Side-chain replacements in a nanobody against a DUF424 protein

Our target was a DUF424 domain-containing protein from Euryarchaeota, with this sequence: MYLKIHNIPGQGSILAACDAELMGKTLTSPLCDVEIDPSFYGDTRATEEELLAALADVCSANLMGKRVCDIAIKAGLLEIESCLLIEGVPHAQIYGV

Our starting binder was this nanobody, numbered sequentially along its chain: DVQLVESGGGLVQPGGSLRLSCAASGFKFKLYIMSWFRQAPGKEREFIGAINGRGWSTHYAVSEKGRFTISRDNSKNTLYLQMNSLRPEDTAVYYCAAAFRPYITEDEGDYNYWGQGTLVTVSS

Folding the sequences together gives this model.
Amino acid sequence: MYLKIHNIPGQGSILAACDAELMGKTLTSPLCDVEIDPSFYGDTRATEEELLAALADVCSANLMGKRVCDIAIKAGLLEIESCLLIEGVPHAQIYGV
Amino acid sequence: DVQLVESGGGLVQPGGSLRLSCAASGFKFKLYIMSWFRQAPGKEREFIGAINGRGWSTHYAVSEKGRFTISRDNSKNTLYLQMNSLRPEDTAVYYCAAAFRPYITEDEGDYNYWGQGTLVTVSS
């Protein structure tokens, strides 16, 4: 998986994480297209352990993909009902840890 | 400091056109979804449309499709709203907003930063 922590002025830190196989893809929905881009999700591979450590340290998280969402669900940080599907790919935004 | 400053509002006759600008500073503009909202007197703020960070994908509220065009210039950190065929019901304060998200959202609660608004008056 990929992850990146962004420091957002006045808003704290935000984690962006995605499944590795999604990097560089574009996902299409009736409302918009989503580009899985290194500037948002990072270009450095990360482990499940690194994802869980980052999730504990941030104010919010933006997760793209089944693997990253499942990790957060198993950790009790995300409910499966809160995920949106974009071309069958789960996406979630977690606010406040 | 984060700032979003709208400009270009004013008085316009029905059927006229107006171009709004939103100058952004203090954050990495190209990473943010940008949108326009408006609030008419006595009404709740409503979504007009949004554009993704790279500017290639747009989404508009159903009622505004075809009259309004959203664009952005990432080299100038500026968001634009071109409004055509203006009607008296378009009279409102127009706000720009920024959200750090990978896709467009109509929910104002998802937006991190807001401008103070610019008044557009369409009088018959």

All the structures and binding effects here were computed, and it would take experiments to confirm them.

The first design carried W56N in the binder's CDR2, and the predicted result was a gain in binding. The tryptophan had rested against target D33 and hydrogen bonded to target E35. Asparagine kept the hydrogen bond but gave up the packing, and binder R54 lost its salt bridge to target D37. Those losses did not explain the gain, although a small polar residue may have suited this acidic stretch better than a large ring. This became the working design.

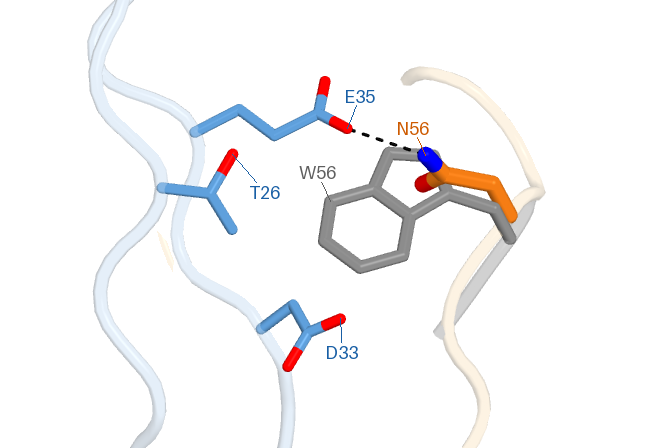
W56N is shown with the old side chain in gray, the new one in orange, and target T26, D33 and E35 in blue. Throughout, dashed lines are the polar contacts of just the one model drawn; the description keeps to bonds found in a majority of the models.

With S57F, one position along, binding was expected to fall sharply relative to the working design. The serine had made a hydrogen bond to the backbone of target D33. Phenylalanine has no side-chain group that can do this, and its ring needs much more room. Either could have mattered, but the complex could not be modelled reliably enough to tell.

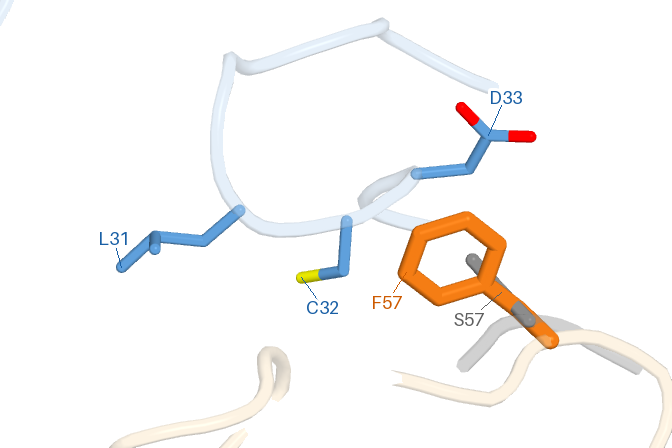
S57F is shown beside target L31, C32 and D33.

Adding N112V in CDR3 was predicted to make binding weaker. The asparagine had lain against target Q11, hydrogen bonding to it through both side chain and backbone. Valine kept only the packing, and binder S57 also lost its bond to target D33. This suggested that a nonpolar contact was a poor substitute for the polar pairing with the glutamine, and N112 stayed.

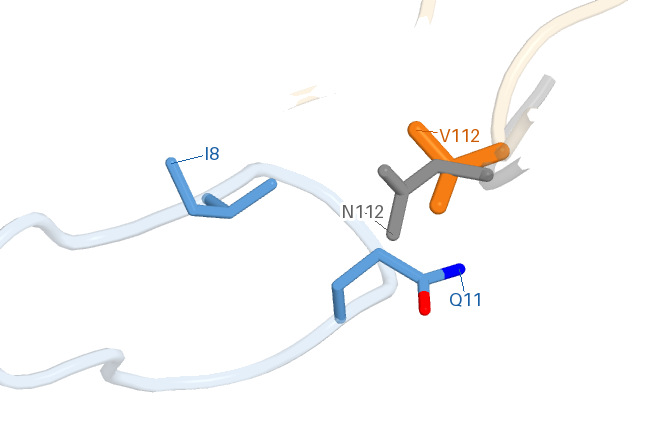
N112V is shown with target I8 and Q11.

With N112H at the same position, the modelled binder held the target less firmly. Histidine preserved the packing and the backbone hydrogen bond to target Q11, but not the side-chain bond. Binder Y113 came against that glutamine, while binder L31 parted from target S39 and binder S57 lost its bond to target D33. Both replacements thus pointed to the asparagine's side-chain bond, though the shifts elsewhere may have contributed.

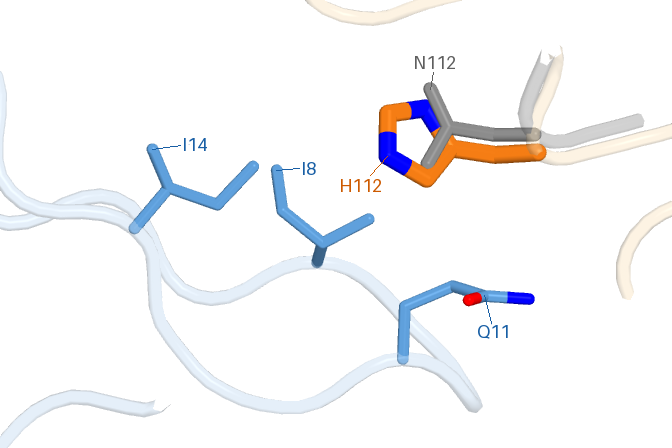
N112H is shown near target I8, Q11 and I14.

Next came S57Y in CDR2, which badly hurt predicted binding. No dependable bound arrangement emerged, so there were no new contacts to compare with the serine's bond to the backbone of target D33. Tyrosine has a hydroxyl too, but at the far end of a ring, probably out of position for the same job.

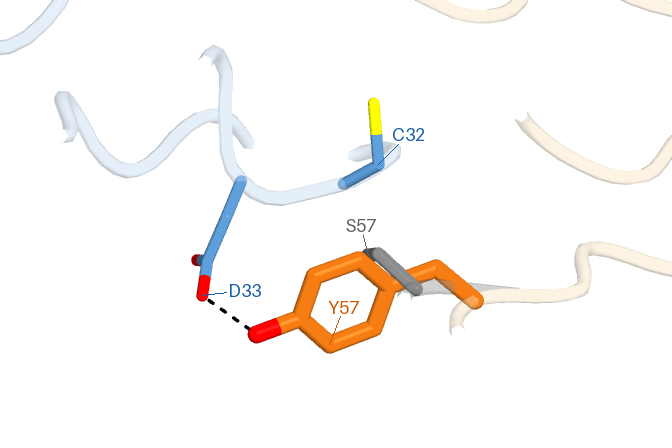
S57Y is shown next to target C32 and D33.

For the CDR3 pair F100L/P102L, the prediction was a large loss of binding. Binder F100 had nestled among target H6, I8, I14 and F40, while binder P102 had met target F40 and N62. With both leucines present, the binder could not be placed on the target with any certainty. Removing such a well-surrounded aromatic ring was a plausible cause, but this design could not separate the two replacements, and the pair was dropped.

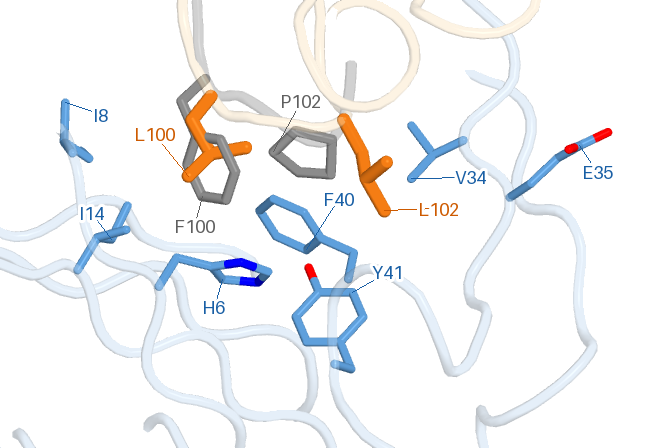
F100L/P102L is shown among target H6, I8, I14, V34, E35, F40 and Y41.

Once E106L/Y113F was introduced, also in CDR3, binding was expected to increase. The glutamate had only grazed target L31, whereas leucine packed against it. At binder position 113, the tyrosine's hydrogen bond to the backbone of target P9 gave way to phenylalanine packing against target I8 and P9, and binder N112 also reached target I8. Both replacements matched nonpolar side chains to nonpolar target residues, so either or both could have supplied the gain. They joined W56N in the working design.

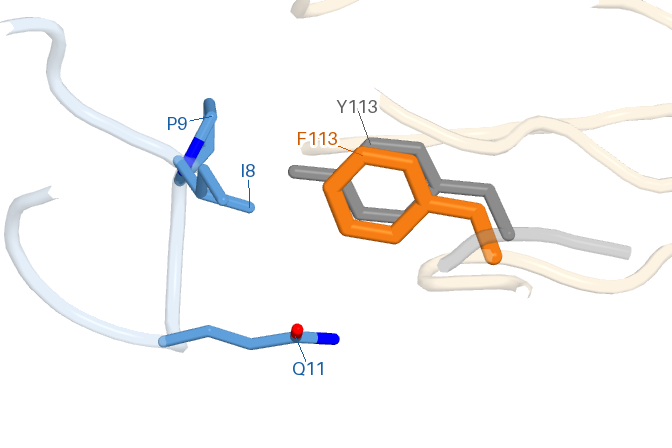
Y113F is shown with target I8, P9 and Q11.

Adding S57N to this binder made about no difference to predicted binding. Asparagine kept the hydrogen bond to the backbone of target D33 and added packing against target C32 and D33. Set beside the two aromatic replacements, this suggested that the position accepted a compact polar residue able to reach that backbone. The extra packing brought no clear benefit, so serine remained.

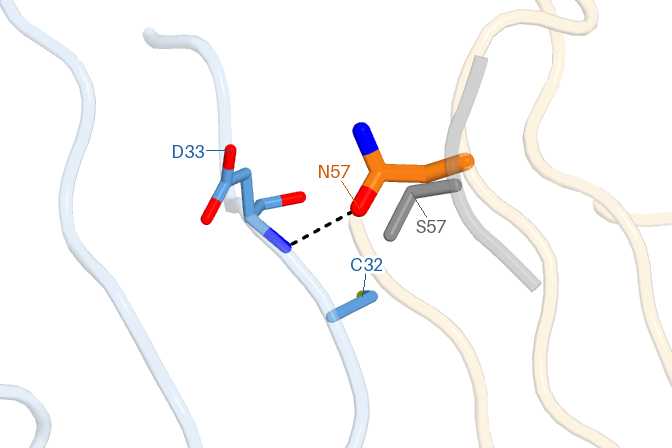
S57N is shown alongside target C32 and D33.

With L31Y in CDR1, the binder was predicted to hold the target less firmly. The binder's leucine had leaned on target S39, and tyrosine did the same, so the contacts did not explain the loss. The working design kept its leucine.

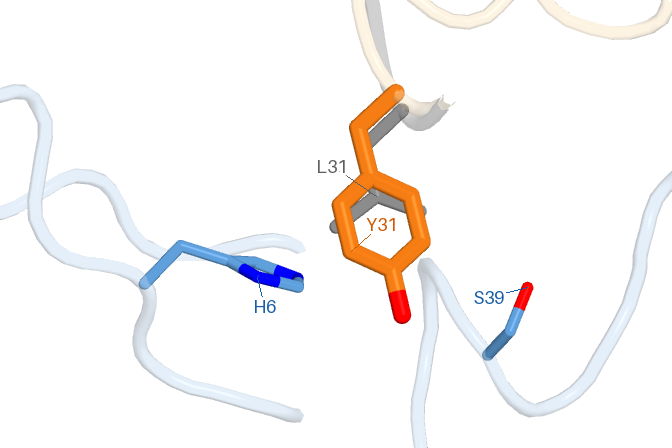
The binder's L31Y is shown near target H6 and S39.

P102L was then evaluated alone, and it helped computed binding. The CDR3 proline had touched target F40, Y41 and N62. Leucine kept both aromatic partners and traded the polar N62 for target V34, a plausibly better match for an aliphatic side chain. Binder F100 gained a backbone hydrogen bond to target Q93 and binder S57 met target C32, while binder Y103 and L106 lost their packing against target V34 and L31, respectively.

The replacement was carried forward. It also cast suspicion on F100L in the earlier pair, although the working design had changed in between.

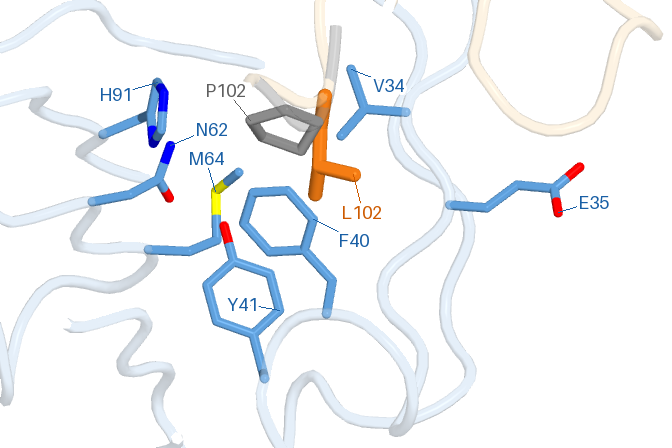
P102L is shown among target residues including V34, F40, Y41 and N62.

The prediction for T58V in CDR2 was essentially no change in binding. Threonine and valine are similar in shape, and each merely brushed target L31, so the hydroxyl probably counted for little. A hydrogen bond appeared between binder N52 and the backbone of target D33 without shifting the outcome, and the working design stayed as it was.

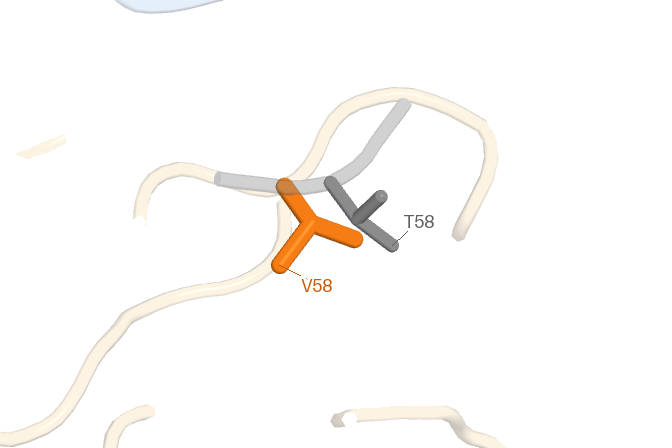
T58V is shown with no target residue close enough to be drawn.

With F113M in CDR3, binding was expected to drop far below that of the working design. The phenylalanine had covered target I8 and P9, and the methionine variant gave no trustworthy model of the complex. Both side chains are nonpolar, so one reading was that this patch needed a flat, rigid ring more than hydrophobicity alone.

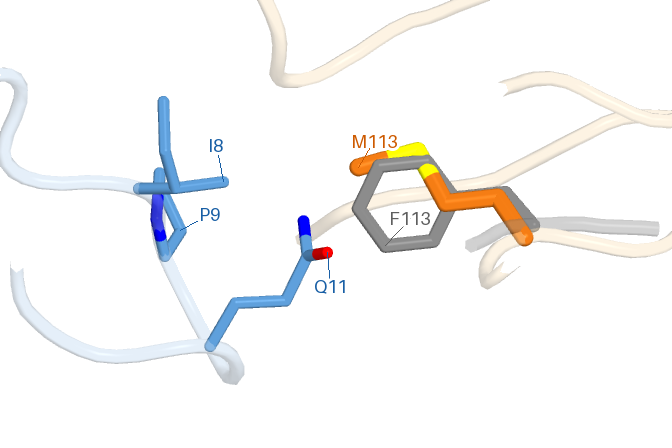
F113M is shown beside target I8, P9 and Q11.

Putting L102M into CDR3 left predicted binding about level. Methionine stayed against target F40 and Y41, and touched target E35 where leucine had touched V34. A flexible nonpolar chain therefore seemed tolerable at this site, but it offered no advantage and was not kept.

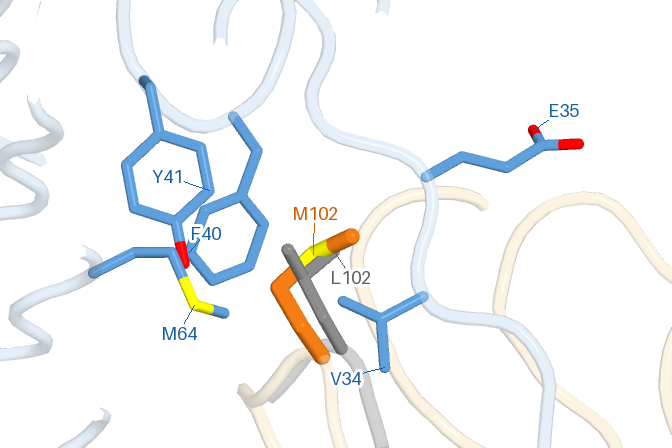
L102M is shown with target V34, E35, F40, Y41 and M64.

With R54K in CDR2, the modelled binder held the target about as firmly as before. Arginine had packed against target E35 and formed a salt bridge with it. Lysine did both and also bridged to target D37. Either positive charge appeared to serve, and the extra bridge may have added little because charged groups give up favorable contact with water when they pair. Arginine stayed.

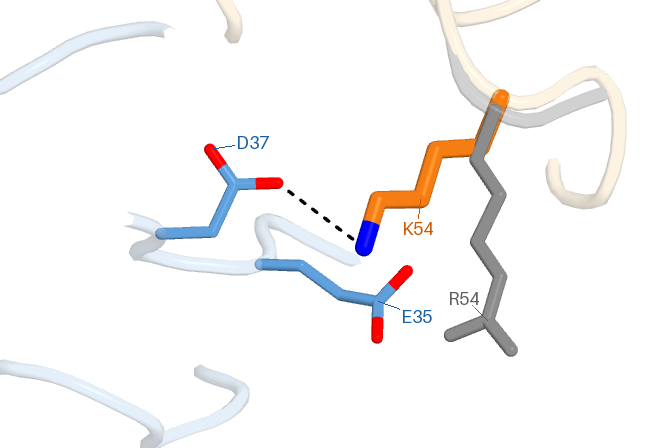
R54K is shown near target E35 and D37.

When L102V was evaluated in CDR3, it improved predicted binding. Valine touched the same target residues as leucine, namely V34, F40 and Y41, and the differences lay around it. Binder R101 gained a hydrogen bond to target Y95, binder N52 gained one to the backbone of target D33, and binder Y103 settled against target C32, although binder I104 left target L31. The shorter, branched side chain may have filled the site while letting its neighbors sit better. Valine entered the working design.

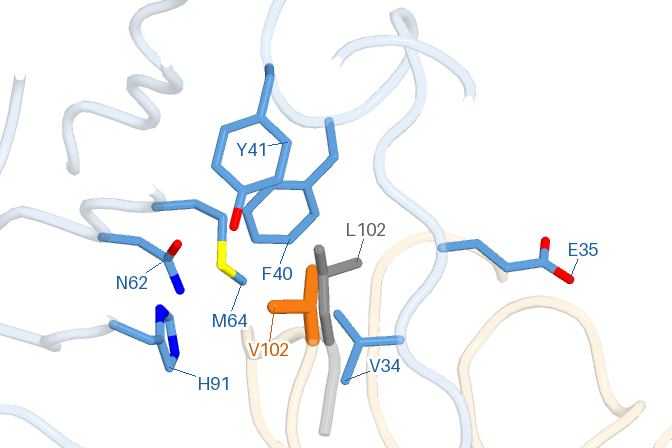
L102V is shown among target residues including V34, F40 and Y41.

For R101N/F113I, both in CDR3, the computed verdict was a loss of binding. At binder position 101, asparagine exchanged the arginine's hydrogen bond to target Y95 for bonds to target N62 and H91 and contact with Q93. Isoleucine at 113 touched target Q11 instead of I8 and P9. Binder V2 and F27 also came away from target P9, and binder F100 from target I8. Binder L106 regained target L31, but binder K28 ended up near the like charge of target K4.

The loosening around target I8 and P9 fitted a need for a ring at binder position 113, though neither replacement was tested alone. The pair was set aside.

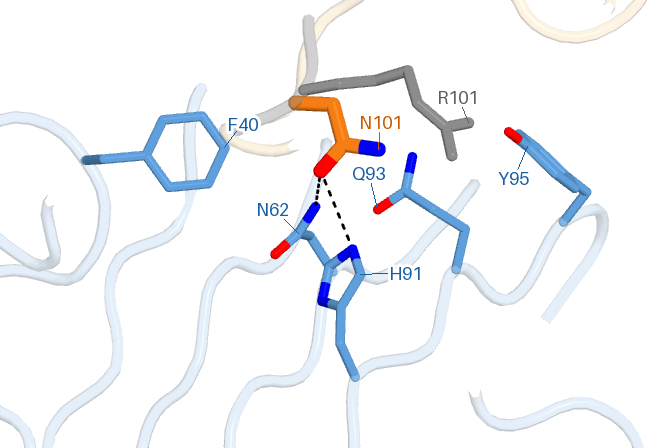
R101N is shown with target F40, N62, H91, Q93 and Y95.

The best design of the series therefore carried W56N/P102V/E106L/Y113F relative to the start. It was predicted to bind far better than the starting nanobody, and its interface was modelled with confidence. Its sequence was: DVQLVESGGGLVQPGGSLRLSCAASGFKFKLYIMSWFRQAPGKEREFIGAINGRGNSTHYAVSEKGRFTISRDNSKNTLYLQMNSLRPEDTAVYYCAAAFRVYITLDEGDYNFWGQGTLVTVSS

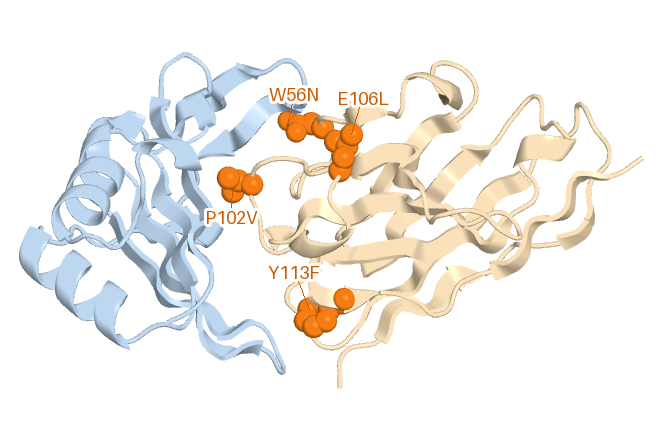
The whole final complex is shown with the target in pale blue, the binder in pale orange, and the side chains that differ from the start as orange spheres.

So what did this target want from a binder? The predictions favored a largely nonpolar CDR3 face. That meant F100 among target H6, I8, I14 and F40, and an aliphatic residue at 102 against target V34, F40 and Y41, with valine the best of those tried. Binder Y103 and I104, never varied, added packing around target C32, with the tyrosine reaching target L84 and I86. Phenylalanine at 113 covered target I8 and P9. It was favored together with leucine at 106, although that leucine no longer packed against the target in the final model.

Around that face, the predictions favored well-placed polar groups: asparagine at binder position 112 for target Q11, asparagine at 56 and either arginine or lysine at 54 for target E35, and serine or asparagine at 57 for the backbone of target D33. In the binder, they argued against valine or histidine at 112, tyrosine at 31 and, most strongly, an aromatic ring at 57. Every design that removed the ring at 100 or 113, alone or in a pair, was also predicted to bind less well.